Designing a minibinder against a Uma2 family endonuclease

The target is a Uma2 family endonuclease from a Chloroflexia bacterium, possibly a single domain of it. Its site centres on a helix with both hydrophobic and charged side chains, bordered by a strand and loops. Every structure here is modelled, and every effect on binding comes from calculation rather than experiment.

Target sequence: MVTVTLTTVDDMTDLPEGPERYDLIEGELFRMSPAADRHGEIAMTIGFHLRNYVVPNRLGTVWASETGFILRREPDTLLAPDVSFVATGRRPPVDQRVGFVNVVPDLVVEVVSPSDRRRYVSAKVTAYLDAGVRLVWVVEPRTRTVTVHASGQPERVVDEDGTLDGGDVLPDFTLAVAEVFVETG

Starting binder, 68 residues: RPAYPFRDEAERRLFEAFMQYYQRFEEAYNSGDLSQFSEGDKRFLEEGVRFFRRHFGDNPFFRAFMSR

Predicted complex (target, then binder):
Amino acid sequence: MVTVTLTTVDDMTDLPEGPERYDLIEGELFRMSPAADRHGEIAMTIGFHLRNYVVPNRLGTVWASETGFILRREPDTLLAPDVSFVATGRRPPVDQRVGFVNVVPDLVVEVVSPSDRRRYVSAKVTAYLDAGVRLVWVVEPRTRTVTVHASGQPERVVDEDGTLDGGDVLPDFTLAVAEVFVETG
Amino acid sequence: RPAYPFRDEAERRLFEAFMQYYQRFEEAYNSGDLSQFSEGDKRFLEEGVRFFRRHFGDNPFFRAFMSR
């Protein structure tokens, strides 16, 4: 019998400093390479569009990749989506741990980097949906598509001619996929 | 006809999204009511300003916008 020691959120504070990032899925620790600049540009673009809709309409809070979400305990899952949205009234209490918030986002956006393995991306999507995230956008720069995962619905791929919509999570919000894929410099 | 200062439509739309976000923050700041903006929203604006200065510092629309 092989005993596997599970990693907890509290154990994350002991990890080495450096450019690597770490995810935790049901107690299993994953070390990730730093994101590329172009990956960050796509995430920033989506962040501007979401905030431009969310903030004036007081719909909730948009978060960036520096925020880790505690999605599950025992075993623990801790993920930091590239962009996420939490609806008004669901914000975590004051004095939650810095960088780790104990709430399940309503929308998560993951921008796939060239180093991401397909199985790992699939594992994150599964973990988000199992935790109760209502809408997941997986942005693929290589094909310039977005795969939409909505709770209880089959996935669908939206290409550059199509439009993302916020569904019940962000009523009346739309974003043309063509606007997502910006290349600078 | 003035030269188009962006490489493509996506670059222009990114700049416009940034401008809209920046202007909303400015209006809220000048009115004294920042209640719509979280601390993360404020940090995101600062990150956006740094990004645009780094990548679009020579862009005439960006320079004109930041100098107003």

The binder meets this site mainly with its first two helices. Substitutions always refer to the binder, and the starting design is our first running best.

Q: Would ordering Phe44Lys + Phe51Asp give us a better predicted binder?

A: No, a far worse one. Both phenylalanines lie in helix 2: Phe44 covers the target's Met44, Gly47, Phe48 and Arg51, while Phe51 touches its Glu41 and Met44. The variant has no reliable docked structure. Charges probably suit this largely greasy surface poorly, though we cannot apportion blame.

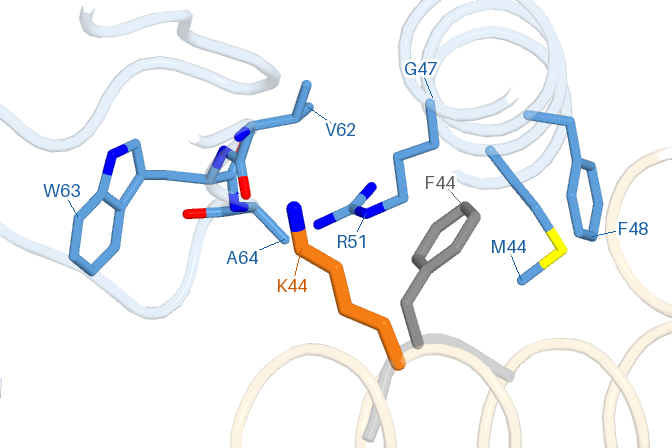
Phe44Lys overlaid on the earlier pose near target Met44, Phe48 and Arg51, with the old side chain gray, the new orange and target residues blue. In every panel, a dashed line is a polar contact in that particular model; the description keeps to bonds found in a majority of the models.

Q: Does Arg24Lys help or hurt predicted binding?

A: It hurts greatly. Arg24, in helix 1, rests against the target's Pro56, and with lysine the binder is no longer placed with confidence. The charge is preserved, so arginine's reach or flat guanidinium group may matter.

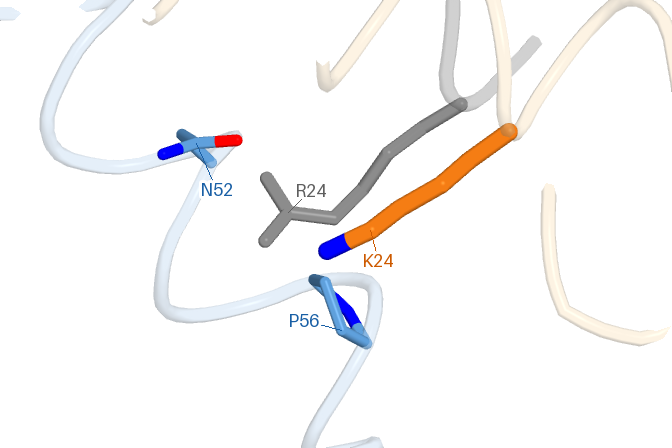
Arg24Lys beside target Asn52 and Pro56.

Q: Is Phe18Tyr predicted to strengthen or weaken binding?

A: To weaken it sharply. Phe18, in helix 1, packs against the target's Phe48; tyrosine leaves the docking uncertain. Perhaps its hydroxyl finds no room or polar partner here.

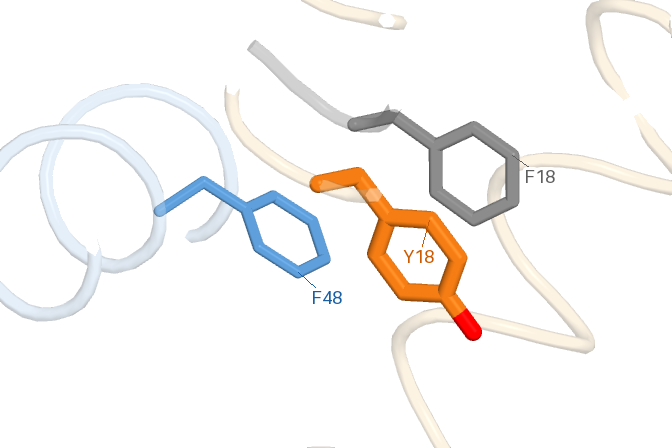
Phe18Tyr beside target Phe48.

Q: Which is expected to bind more strongly, Glu11Gly + Phe37Leu or the running best?

A: The running best, by far. Glu11 has no steady partner on the target, while Phe37, in a loop, touches the target's Val55. No dependable complex emerges. Glycine could loosen helix 1, or leucine could cover the valine less well.

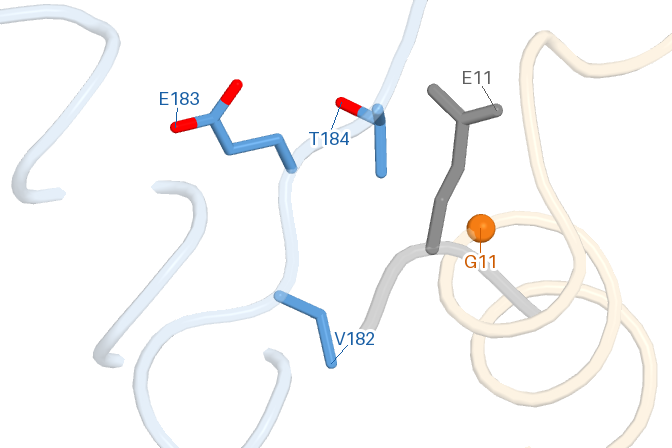
Glu11Gly near target Val182, Glu183 and Thr184.

Q: Would Phe51Gln give us a better predicted binder?

A: No, a much worse one. The ring that lay against the target's Glu41 and Met44 becomes a polar amide, and the binding arrangement turns uncertain. This lone substitution suggests that the position needs hydrophobic bulk.

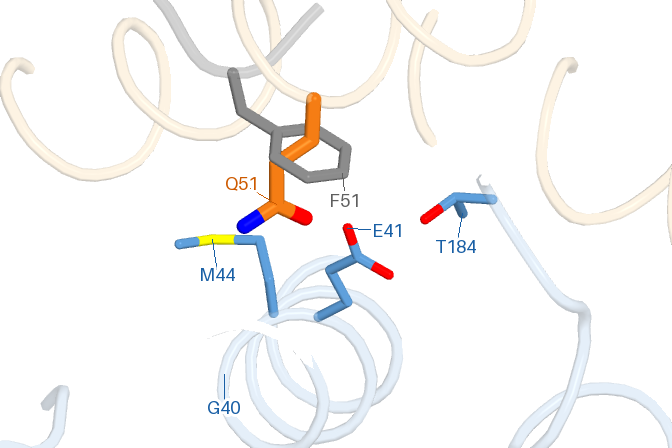
Phe51Gln beside target Glu41 and Met44.

Q: Does Tyr21Met + Phe44Gly help or hurt in the model?

A: It hurts badly. Tyr21, in helix 1, and Phe44 both contact the target's Phe48 and Arg51. With both rings gone, no convincing fit remains, plausibly because so much packing surface is lost.

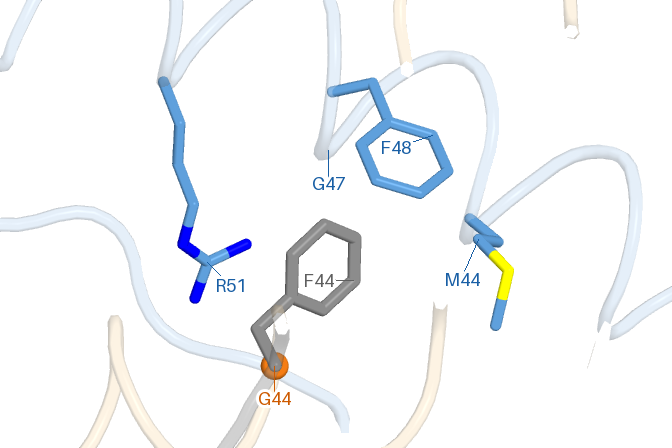
Phe44Gly overlaid on the earlier pose, with target Met44, Gly47, Phe48 and Arg51.

Q: Is Gln36Phe + Phe52Tyr predicted to strengthen or weaken binding?

A: To weaken it greatly. The binder's loop residue Gln36 touches the target's Arg58, and its Phe52, in helix 2, touches the target's Phe48. The variant cannot be positioned reliably. Another hydroxyl near that target ring may be unwelcome, but the loop substitution could equally be responsible.

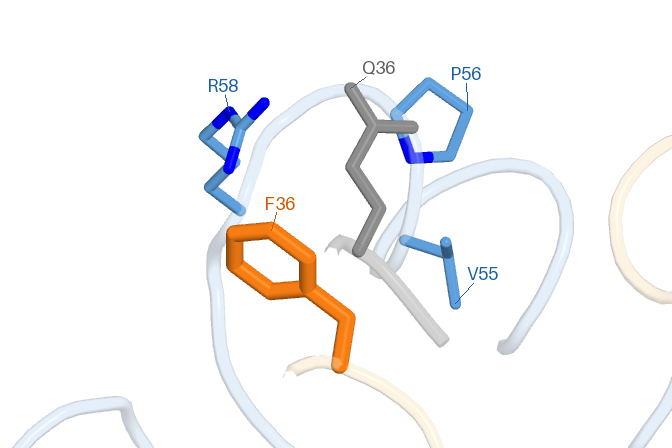
Gln36Phe near target Val55, Pro56 and Arg58.

Q: How does Gly40Asp rank against the running best for predicted binding?

A: The variant appears stronger. Gly40, in helix 2, only grazes the target's Arg51, whereas aspartate packs against Trp63 on the target's strand. Added contact, and perhaps a steadier helix, could explain the gain. This becomes the running best.

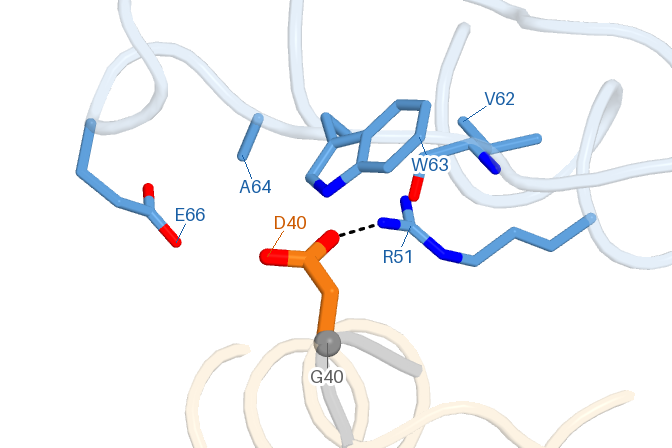
Gly40Asp near target Arg51, Trp63 and Glu66.

Q: Would Gln20Asn + Tyr21Phe + Gly48Ala give us a better predicted binder?

A: Yes, a better one. In helix 1, Asn20 largely withdraws from the target's Asn52. Phe21 keeps tyrosine's packing on the target's Phe48, Arg51 and Asn52, and its backbone hydrogen bond to Asn52. In helix 2, Ala48 packs against the target's Met44 and Phe48, which glycine scarcely reached.

Meanwhile, binder Arg7 and Leu14 lose contacts with the target's loop from Val182 to Thr184. Alanine filling a gap is an appealing explanation, but it is never tested alone. All three substitutions carry forward.

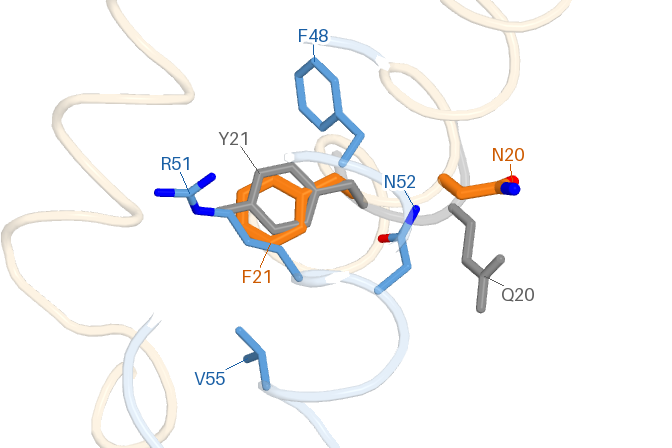
Tyr21Phe and Gln20Asn beside target Phe48, Arg51, Asn52 and Val55.

Q: Does Arg13Met + Ala17Gln + Asp41Glu help or hurt predicted binding?

A: It hurts severely. In helix 1, Arg13 hydrogen-bonds to the backbone of the target's Ala178, and Ala17 sits against the target's Phe48. In helix 2, Asp41 forms a salt bridge with the target's Arg51. The variant docks without confidence; a lost hydrogen bond, crowding or a shifted charge could each contribute.

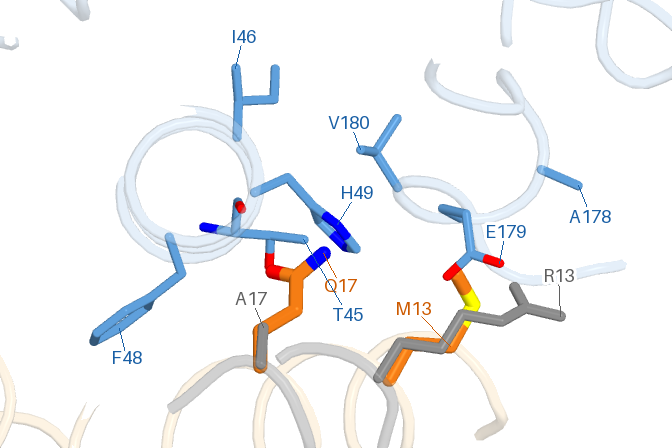
Ala17Gln and Arg13Met overlaid on the earlier pose, near target Phe48, Ala178 and Glu179.

Q: Is Arg13His + Phe18Glu + Phe51Asn predicted to strengthen or weaken binding?

A: To weaken it drastically. Arg13's reach toward the target's Ala178 and Glu179 is shortened, and the rings against the target's Phe48 and Met44 give way to polar groups. No trustworthy complex forms, echoing the single substitutions at binder positions 18 and 51.

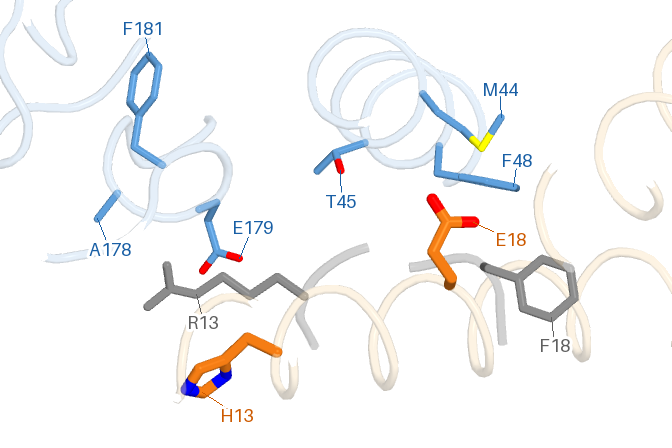
Arg13His and Phe18Glu overlaid on the earlier pose, near target Phe48, Ala178 and Glu179.

Q: Which is expected to bind more strongly, Arg13Lys + Phe44Val + His55Tyr or the running best?

A: The running best, by a wide margin. Lysine keeps Arg13's charge, and His55, in helix 2, only brushes the target's Asp37. Valine is hydrophobic but probably too small to span Phe44's four target partners. With the placement unresolved, the cause remains open.

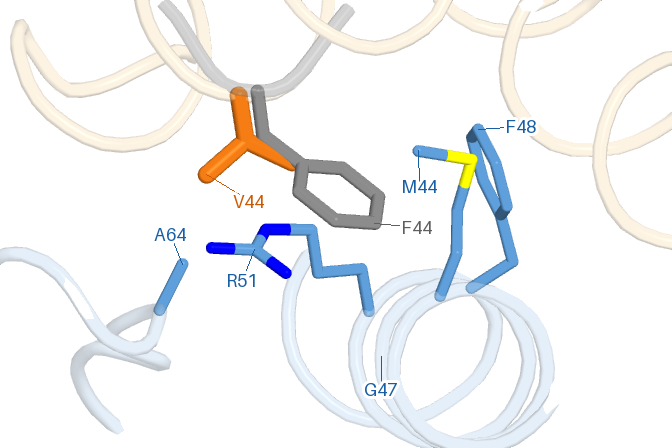
Phe44Val overlaid on the earlier pose, with target Met44, Gly47, Phe48 and Arg51.

Q: Would Arg24Glu give us a better predicted binder?

A: No, a far worse one. Glutamate gives up the contact with the target's Pro56 and barely reaches its Arg51. Binder Phe44 gains the target's Ala64, but Ala17 and Phe21 lose their backbone hydrogen bonds to its Asn52, and Gln36 leaves its Val55. Together with the lysine result, this suggests that arginine helps seat helix 1.

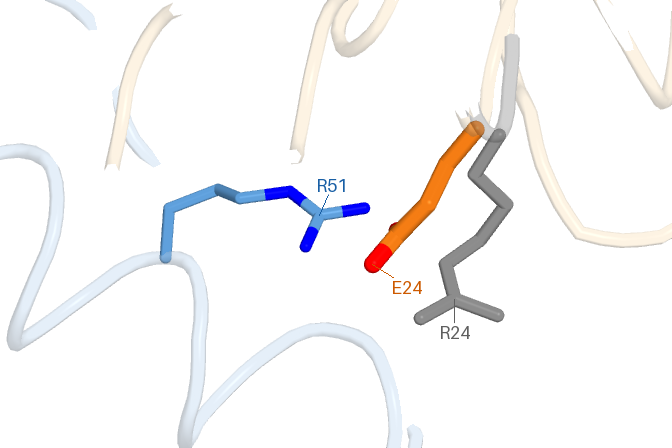
Arg24Glu near target Arg51, with the old binder overlaid on the new pose.

Q: Does Glu11Tyr + His55Asn help or hurt predicted binding?

A: It helps. Where Glu11 had no lasting contact, tyrosine packs against the target's Glu41 and Val182 and hydrogen-bonds to that glutamate. This hydroxyl has a partner, and a negative charge near an acidic surface is gone. Asn55 makes no steady contact, so tyrosine is the likelier contributor, though not isolated. Both join the running best.

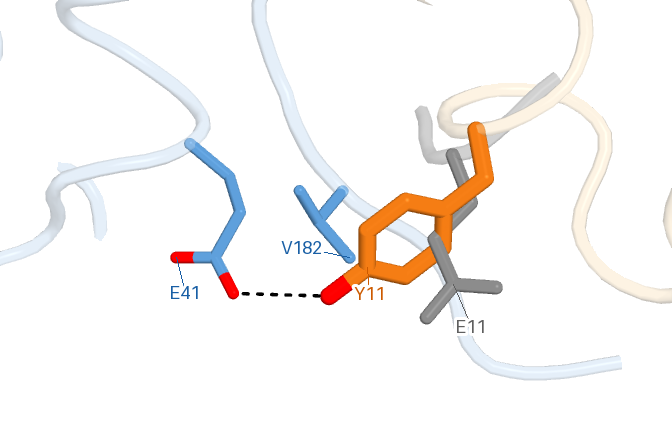
Glu11Tyr beside target Glu41 and Val182.

Q: Is Arg24Ala + Phe51Tyr predicted to strengthen or weaken binding?

A: To weaken it greatly. Arg24 now hydrogen-bonds to the target's Asn52 as well as touching its Pro56, and alanine lacks the reach for either. Tyrosine adds a hydroxyl near the target's Glu41 and Met44. The docking is indeterminate, and losing arginine might alone account for that.

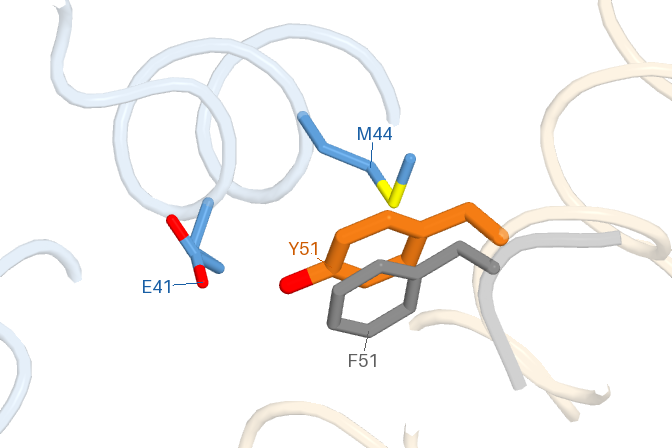
Phe51Tyr overlaid on the earlier pose, beside target Glu41 and Met44.

Q: How does Phe44Gln + Phe51Tyr rank against the running best for predicted binding?

A: The running best appears far stronger. Gln44 touches the target's Arg51 and Ala64 but abandons its Met44, Gly47 and Phe48. Tyr51 keeps its packing and adds a hydrogen bond to the target's Glu41. Elsewhere, binder Arg13 loses its salt bridge to the target's Glu179 and approaches the like-charged Arg144, while Ala17 and Arg24 also lose contacts. One new hydrogen bond apparently cannot repay these losses.

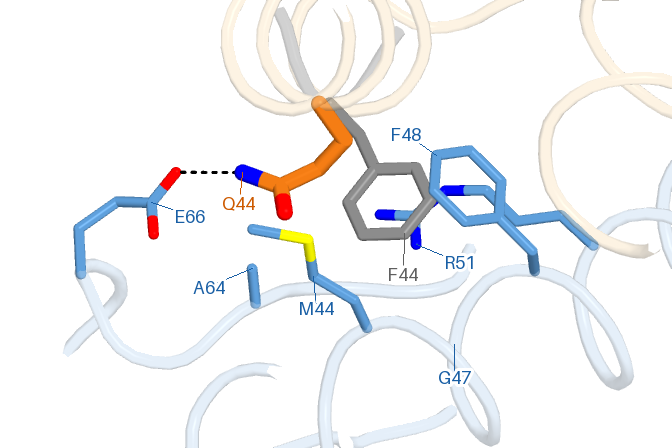
Phe44Gln near target Met44, Phe48, Arg51 and Ala64.

The best design overall carries Glu11Tyr + Gln20Asn + Tyr21Phe + Gly40Asp + Gly48Ala + His55Asn. It has a confidently modelled interface and is predicted to bind far better than the start.

Final sequence: RPAYPFRDEAYRRLFEAFMNFYQRFEEAYNSGDLSQFSEDDKRFLEEAVRFFRRNFGDNPFFRAFMSR

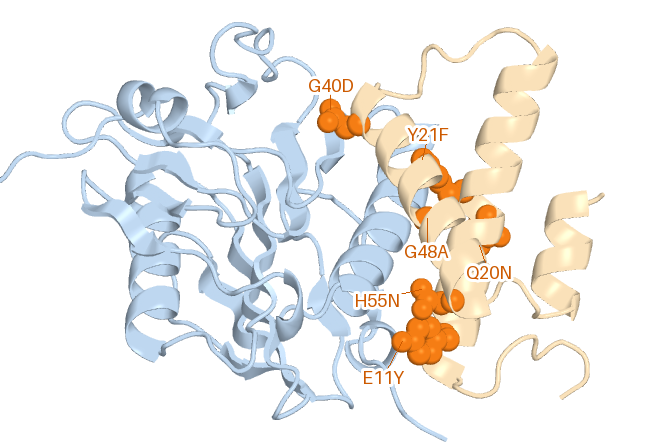
The final complex, target pale blue and binder pale orange, with side chains that differ from the start as orange spheres.

What does this target want? The predictions favor hydrophobic cover over its Met44 and Phe48: phenylalanines at binder positions 18, 21, 44 and 51, with Leu14 and small alanines at 17 and 48. The evidence is most direct for Phe18 and Phe51, since Phe44 is only replaced alongside other residues.

Around that core, they favor binder Arg24 at the target's Asn52 and Pro56, Asp40 against its Trp63, and probably Tyr11 at its Glu41 and Val182. The best design also keeps salt bridges from binder Arg13, Asp41 and Arg43 to target Glu179, Arg51 and Glu66, respectively. They disfavor shrinking the central rings or making them polar, and replacing Arg24, even with lysine.